The surface this binder covers on an EVE domain-containing protein from Thermococcus is built largely from loops. It mixes proline and aromatic side chains with positively charged arginines and lysines. The binder is a helical miniprotein of 90 residues.

Target: MGSLAKYWIETSGPPTIDYIGKILVSPADKGYWKNMEKVSKGDIVYHYITSKGPEPVRRSFIGKSTVKEPAVQYDLDGMLDYVQSIIGENWDSRWEEFAKNRWGDYETFYIVELENFQRFSPPIPLKILKGVFRPTPMYLRSAPMKLVTMLEKGI

Starting binder: MTIKEKYNSLKTKEEKKKFLRNILYNSDELGLESEETYDIVVKAAKKLGITEEEVEAAFDAVAEGEGPEKIEKIYANMEKIFEEILEEMQ

The predicted pose of the binder on its target:
Amino acid sequence: MGSLAKYWIETSGPPTIDYIGKILVSPADKGYWKNMEKVSKGDIVYHYITSKGPEPVRRSFIGKSTVKEPAVQYDLDGMLDYVQSIIGENWDSRWEEFAKNRWGDYETFYIVELENFQRFSPPIPLKILKGVFRPTPMYLRSAPMKLVTMLEKGI
Amino acid sequence: MTIKEKYNSLKTKEEKKKFLRNILYNSDELGLESEETYDIVVKAAKKLGITEEEVEAAFDAVAEGEGPEKIEKIYANMEKIFEEILEEMQ
């Protein structure tokens, strides 16, 4: 038997909402994003939407995905082309401006491919997760098993 | 293991300083609970005149991709303030 699947939390807002459940994306050059390298095929990612998200999904977990392919590195243009291909007809150059303005000093980027997005209906809000989860300044982090248990039961 | 217990288990000032600097960026690897970490950060932020709403907004911005600079602005001198908070907790 190989190792058991790991559980992760992705934190997203308006810049990344358009591809939730399709990919994880971050710069590759900082210790801050190093968890992207720890993701393995078959891992589970829970998707949390920040306070900047629209109602009714703001401050909520909206679903989960399975990791299809672990991190692959791209340069800036390669990353932008990949994201555009994922978003497709909904591509907006404002995401490209966001990435260049905030990540323009980074040379390489991680992309993790996701599959099997399963939406929670309804979204699971932060307020009912008191004692189990609070926001962190981490794009991708390990999901505590107490949180996993609650999200998998639907509460 | 609480943040205070982990801090007190470190033997050198350099280890303690590194721990305090990394509490927010590496809480996952340090085995720290997000509620305990969040509460300590908010308490320290209030000593700097920063509201809990501003802490959440900064956390969200960093997580959404703005990078760690915004967090570092909030937590200037956080090392010293964390020490004060931990000493008050006994």
């Amino acid at each position: 038997m190989g190792s058991l699947a790991k559980y992760w939390i992705e934190t997203s807002g308006p810049p990344t909402i358009d591809y939730i459940g399709k990919i994880l994306v971050s710069p590759a050059d900082k210790g801050y994003w190093k968890n992207m390298e720890k993701v393995s095929k078959g891992d589970i990612v829970y998707h949390y939407i920040t306070s900047k998200g629209p109602e009714p999904v703001r401050r909520s977990f909206i679903g989960k995905s399975t990791v299809k392919e672990p991190a692959v590195q791209y340069d800036l243009d390669g990353m932008l082309d990949y994201v555009q291909s994922i978003i497709g007809e909904n591509w907006d150059s404002r995401w490209e401006e966001f990435a260049k303005n905030r990540w323009g000093d980074y040379e390489t980027f991680y992309i993790v491919e996701l599959e099997n997005f399963q939406r929670f209906s309804p979204p699971i809000p932060l307020k009912i997760l008191k004692g189990v989860f609070r926001p962190t300044p981490m794009y991708l982090r390990s999901a505590p098993m107490k949180l996993v248990t609650m999200l998998e039961k639907g509460i | 293991m609480t943040i205070k217990e982990k801090y007190n288990s470190l033997k050198t000032k350099e280890e303690k300083k590194k721990f305090l600097r990394n509490i927010l960026y590496n809480s996952d690897e340090l085995g720290l609970e997000s509620e305990e970490t969040y509460d300590i950060v908010v308490k320290a932020a209030k000593k700097l005149g920063i509201t809990e709403e501003e802490v959440e907004a900064a956390f969200d911005a960093v997580a959404e991709g703005e990078g760690p600079e915004k967090i570092e602005k909030i937590y200037a001198n956080m090392e010293k303030i964390f020490e004060e908070i931990l000493e008050e907790m006994q």

All structures and outcomes here are predictions about the interface, with no experiment behind them. Each mutant carries one or two swaps in the best binder so far, the incumbent, and replaces it only by doing better.

The first swap, D28I, lowers predicted affinity. In a binder loop, Asp28 hydrogen-bonds to the target's Asn35 and Ser142, whereas isoleucine only grazes target Met138. A hydrocarbon side chain cannot make those bonds, which probably explains the loss.

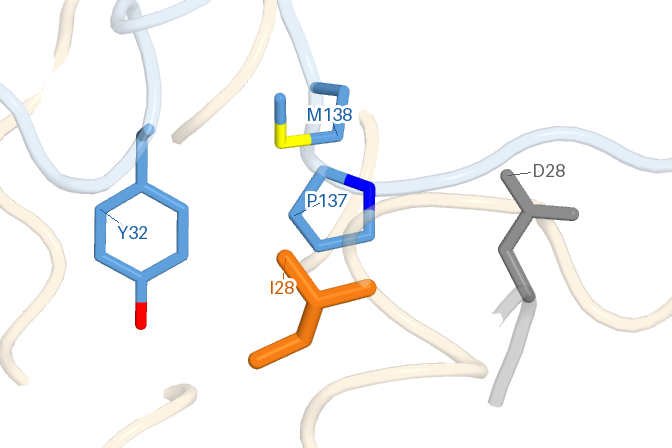
D28I near target Tyr32, Pro137 and Met138, with the old binder laid onto the new pose; the old side chain is gray, the new one orange and target residues blue. Only one of the repeated predictions is pictured each time, with dashes for its possible hydrogen bonds; the text counts only contacts that most of the models share.

Judged against the incumbent, E29Q with E52F confers diminished binding in the model. The binder's loop residue Glu29 forms salt bridges with target Lys34 and Lys38, and its Glu52, in helix 4, forms one with target Arg134. Neither neutral replacement keeps a lasting contact, and the binder shifts. Lost charge pairing is a likely cause, though the two swaps cannot be separated.

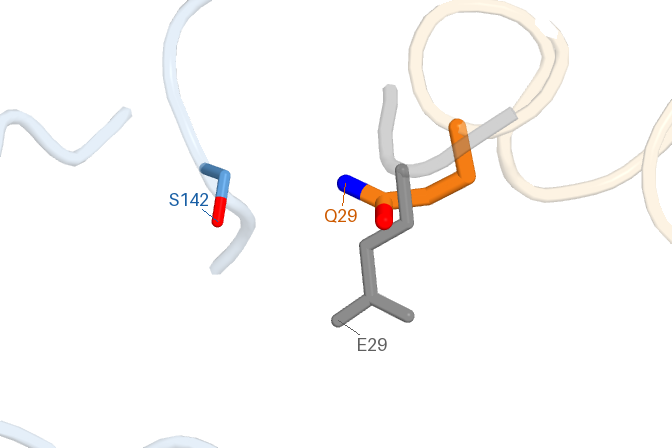
E29Q and target Ser142, with the old binder superimposed on the new pose.

Predicted binding under S34A and V62T is improved. In binder helix 3, Ser34 gives up a hydrogen bond to the backbone of target Arg134, and the alanine just brushes target Arg141. In helix 4, Thr62 does what the similarly shaped valine did, resting against target Tyr32 and Pro137 and bonding to that tyrosine through its backbone. The gain may arise elsewhere: binder Glu35 now pairs with target Arg134, and binder Pro68 meets target Tyr32 and Trp33. Both swaps are carried forward.

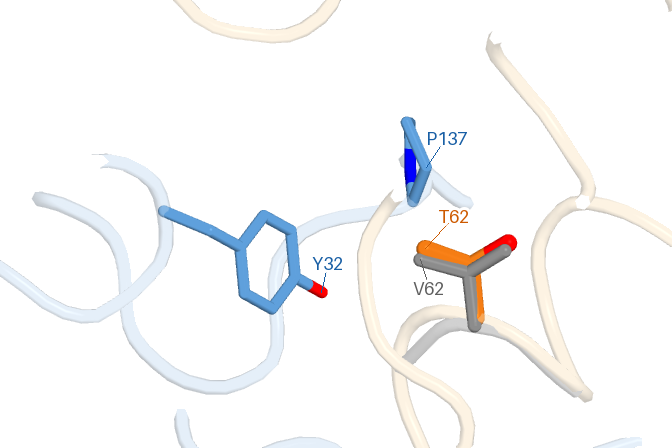
V62T beside target Tyr32 and Pro137.

After A63G and P68S, the binder is expected to hold the target more loosely than the incumbent does. Ala63 in binder helix 4 sits against target Thr11 and Pro137, and Pro68 in helix 5 against target Tyr32 and Trp33. Both positions lose these contacts and the binder moves, plausibly because glycine and serine offer less nonpolar surface and more flexibility.

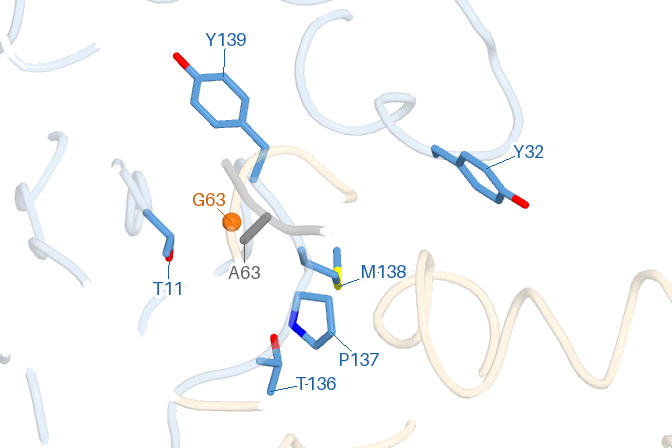
A63G among target Thr11, Tyr32 and Pro137.

F59M with E66Y is predicted to weaken binding greatly. In binder helix 4, methionine retains the phenylalanine's packing against target Thr136 and Pro137 and adds Met138. In the following binder loop, tyrosine loses both the packing and the salt bridge that Glu66 has with target Arg102. The binder also docks differently, and either swap could be responsible.

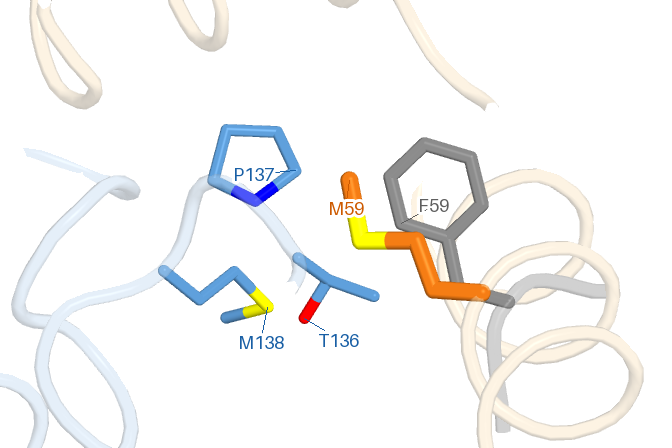
F59M with target Thr136, Pro137 and Met138, the old binder overlaid on the new pose.

Y38W makes the binder superior to the incumbent in computed binding. Tyr38, in binder helix 3, lies against target Arg134; tryptophan keeps that contact and reaches the adjacent Pro135. Its broader ring probably covers this target loop better. Binder Ala34 also gains contact with target Phe133, while binder Pro68 leaves target Trp33. This mutant becomes the incumbent.

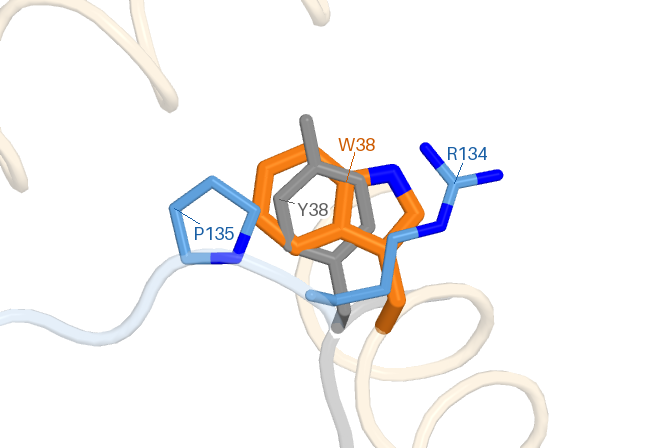
Y38W beside target Arg134 and Pro135.

Together, E35I and E56D sharply lower predicted affinity. Glu35 in binder helix 3 bonds to the backbone of target Gly131 and pairs with target Arg134, while isoleucine finds no stable partner. Glu56 in binder helix 4 forms a salt bridge with target Arg59, which aspartate hardly reaches. Aspartate keeps the charge but is one carbon shorter, so length may matter here.

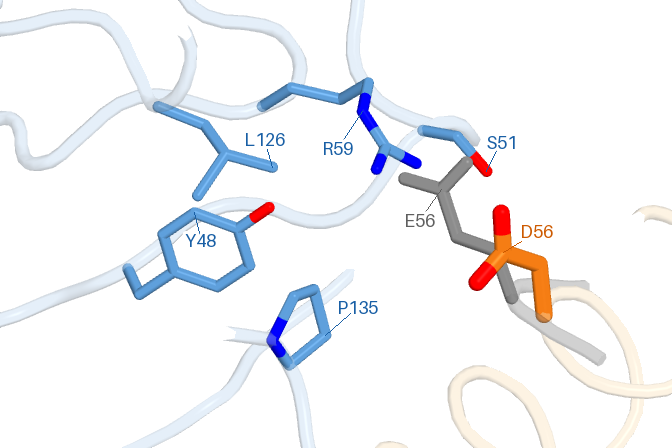
E56D near target Tyr48, Arg59 and Pro135.

Against the incumbent, E35Y with A63V confers much poorer predicted binding. The model cannot place this binder reliably, so its new contacts are unknown. Tyrosine removes the charge facing target Arg134, and branched valine may crowd the alanine's spot against target Thr11 and Pro137, but both explanations are conjecture.

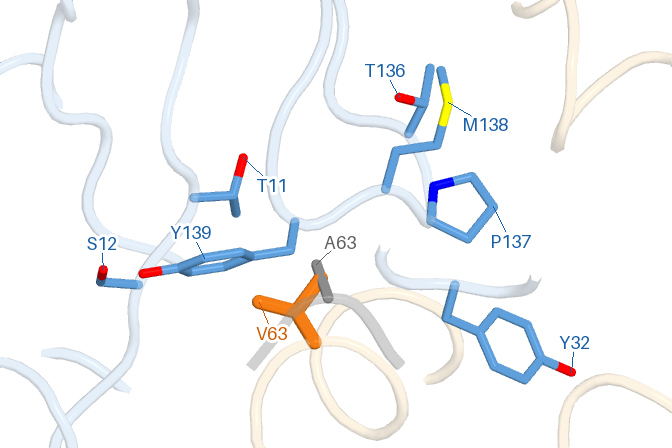
A63V with target Thr11, Tyr32 and Pro137.

Modelled binding under E66F is severely impaired. Phenylalanine in this binder loop still leans on target Arg102, as glutamate does, but cannot form the salt bridge. Because the swap comes alone and the packing survives, it suggests that charge pairing is what counts at this position.

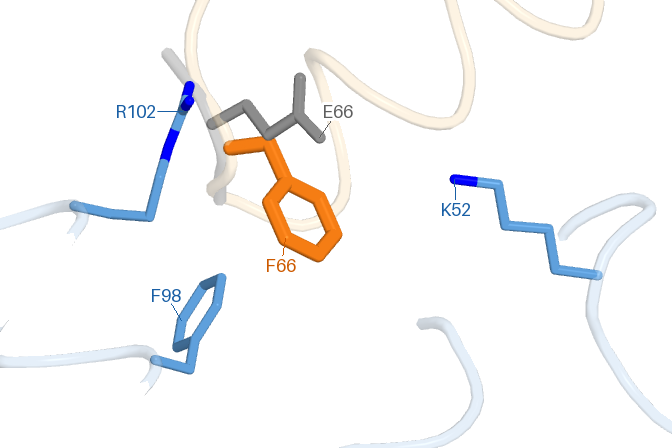
E66F near target Lys52, Phe98 and Arg102.

After E56Y, the binder's predicted grip is looser than the incumbent's. Tyrosine abandons target Arg59 for target Leu126 and Pro135. Binder Glu53 picks up a salt bridge to that arginine, but binder Glu35 loses its own to target Arg134. The new contacts apparently do not repay the loss of the original pairs.

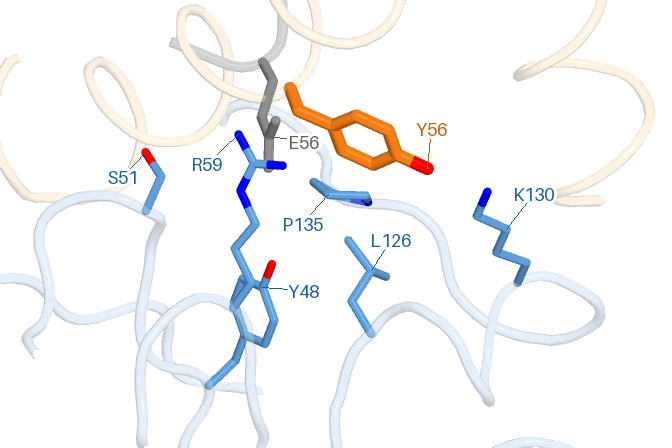
E56Y among target Arg59, Leu126 and Pro135.

D28E with E56Q is predicted to weaken binding substantially. Binder Asp28, by now paired with target Arg141, becomes a longer glutamate that merely skims target Ser142. Neutral Gln56 on the binder loses target Arg59 and scarcely meets target Pro135, and the binder shifts. Even conservative swaps can evidently upset salt bridges, which depend on both geometry and charge.

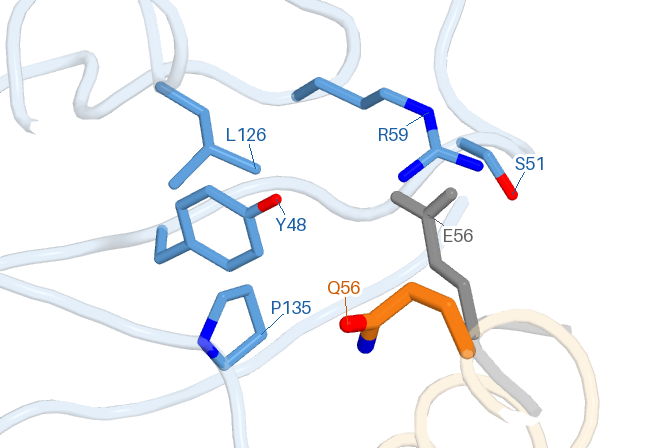
E56Q near target Arg59 and Pro135.

In modelled binding, E35F leaves the binder inferior to the incumbent. Phenylalanine lies against target Arg134 but forfeits the glutamate's salt bridge to it, along with the hydrogen bond to the backbone of target Gly131. Packing alone seems a poor substitute for these polar contacts.

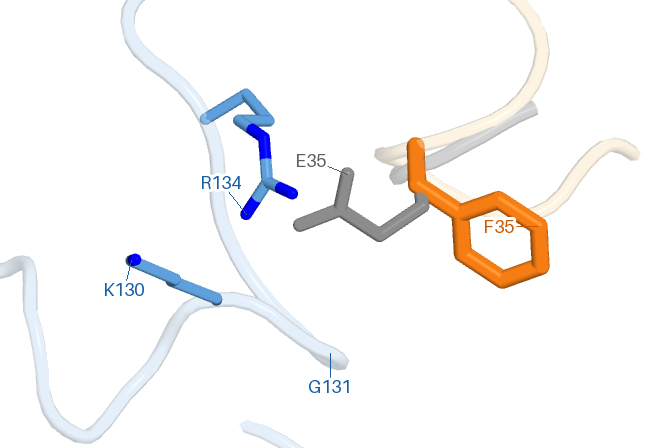
E35F beside target Lys130, Gly131 and Arg134.

L24I and I71A together raise predicted affinity. In binder helix 2, Leu24 only grazes target Pro137, whereas isoleucine settles against it. Position 71 in binder helix 5 has no persistent target contact before or after. Target Pro137 also gains packing from binder Tyr75 and a backbone-to-backbone hydrogen bond with binder Ala63, so the pair may let the helices close around this proline. Both swaps join the incumbent, with neither credited alone.

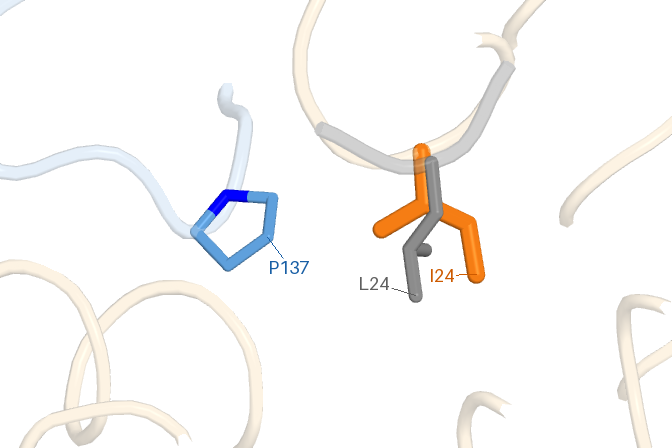
L24I beside target Pro137.

Compared with this incumbent, E56A plus G65A confers greatly diminished binding in the model. Binder Ala56 cannot pair with target Arg59 and only brushes target Met138. The binder's loop residue Gly65 bonds through its backbone to target Trp103, a contact that alanine loses, perhaps because it allows fewer backbone shapes. The whole binder adopts a different placement.

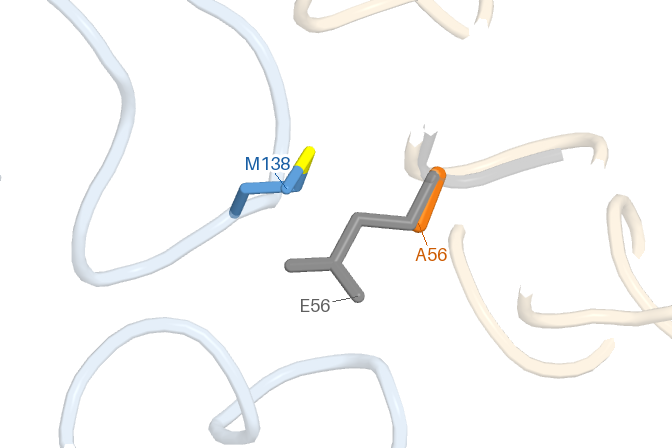
E56A and target Met138, with the old binder superimposed on the new pose.

Predicted binding under E66D and P68Q is strongly impaired. The binder's Asp66 loses target Arg102 despite keeping its charge, possibly for lack of reach. Where binder Pro68 touches only target Tyr32, glutamine also meets target Trp33 and hydrogen-bonds to Arg102. Yet the binder shifts, and its Asp28 loses the salt bridge to target Arg141. More contacts at one position need not mean a better interface.

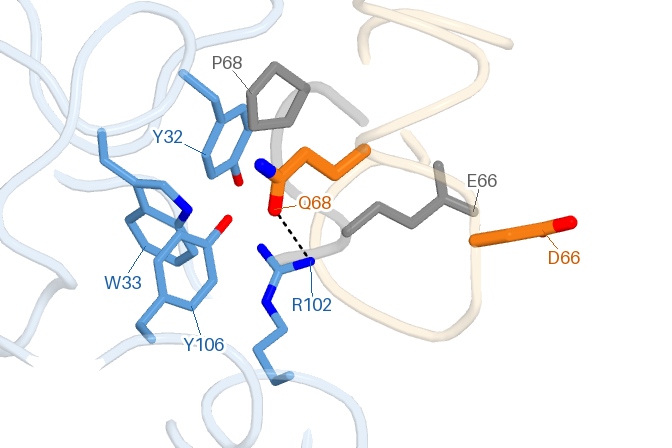
P68Q and E66D with target Tyr32, Trp33, Arg102 and Tyr106, the old binder overlaid on the new pose.

After E33F, the binder is expected to hold on about as tightly as the incumbent, which stays in place. Glu33, in a binder loop, pairs with target Lys146, while phenylalanine has no regular partner. Binder Asp28 and Glu35 lose their salt bridges too, but new hydrogen bonds to target Arg134 and Ser142 may compensate.

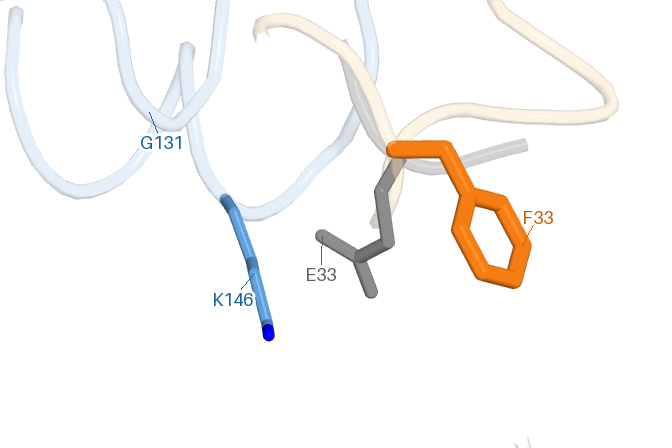
E33F near target Gly131 and Lys146.

A34S, which restores the starting residue, is predicted to weaken binding. Binder Ala34 now nestles against target Val132 and Phe133; serine trades this for contact with target Arg134 and a hydrogen bond to its backbone. Binder Tyr25 also comes away from target Tyr32 and Pro137. A small nonpolar side chain seems to suit this spot, hinting that S34A contributed to the earlier gain.

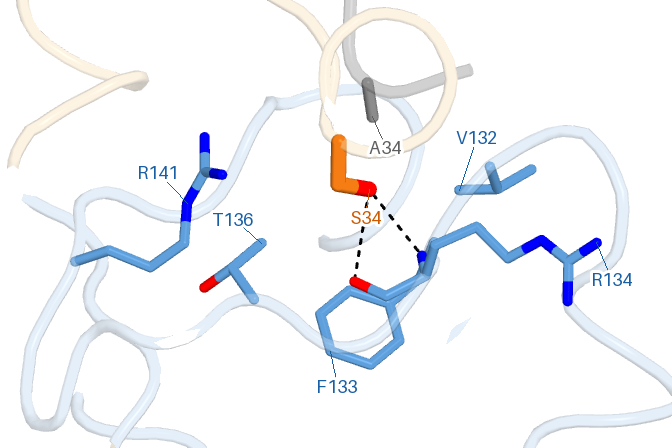
A34S with target Val132, Phe133 and Arg134, the old binder laid onto the new pose.

The best design overall carries L24I, S34A, Y38W, V62T and I71A. Its predicted binding is far better than the starting binder's, and its interface is modelled with confidence.

Final binder: MTIKEKYNSLKTKEEKKKFLRNIIYNSDELGLEAEETWDIVVKAAKKLGITEEEVEAAFDATAEGEGPEKAEKIYANMEKIFEEILEEMQ

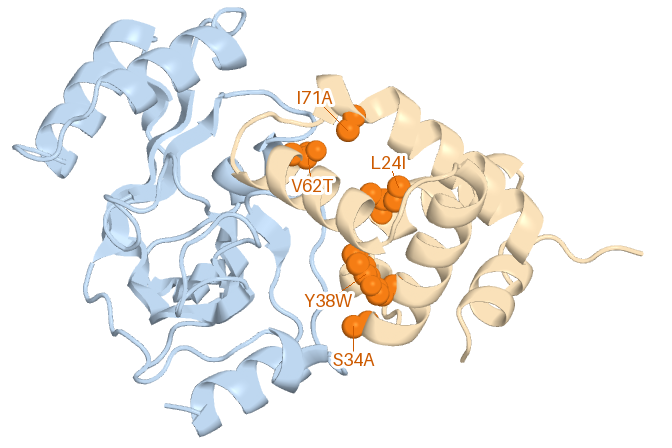
The final complex, with the target pale blue, the binder pale orange and side chains that differ from the start as orange spheres.

For this target, the predictions favor close packing around its Pro137 and Tyr32, supplied by binder Ile24, Tyr25, Phe59, Thr62, Ala63, Pro68 and Tyr75. Along the target stretch from Val132 to Arg134, they prefer alanine to serine at binder position 34 and tryptophan to tyrosine at 38.

Around that packing they favor acidic binder residues: Glu66 for target Arg102, Glu56 for target Arg59, Glu35 for target Arg134, and Asp28 near target Arg141 and Ser142. The binder's Asp60 and Glu64 engage the target loop from Thr50 to Lys52 but are untested, while its Glu33 appears replaceable. The predictions argue against hydrophobic or aromatic replacements for the acids at 28, 35, 56 and 66. Less certainly, because the evidence comes from paired swaps, they discourage changing the length of the acids at 28, 56 and 66, or disturbing the binder's compact Ala63, Gly65 and Pro68.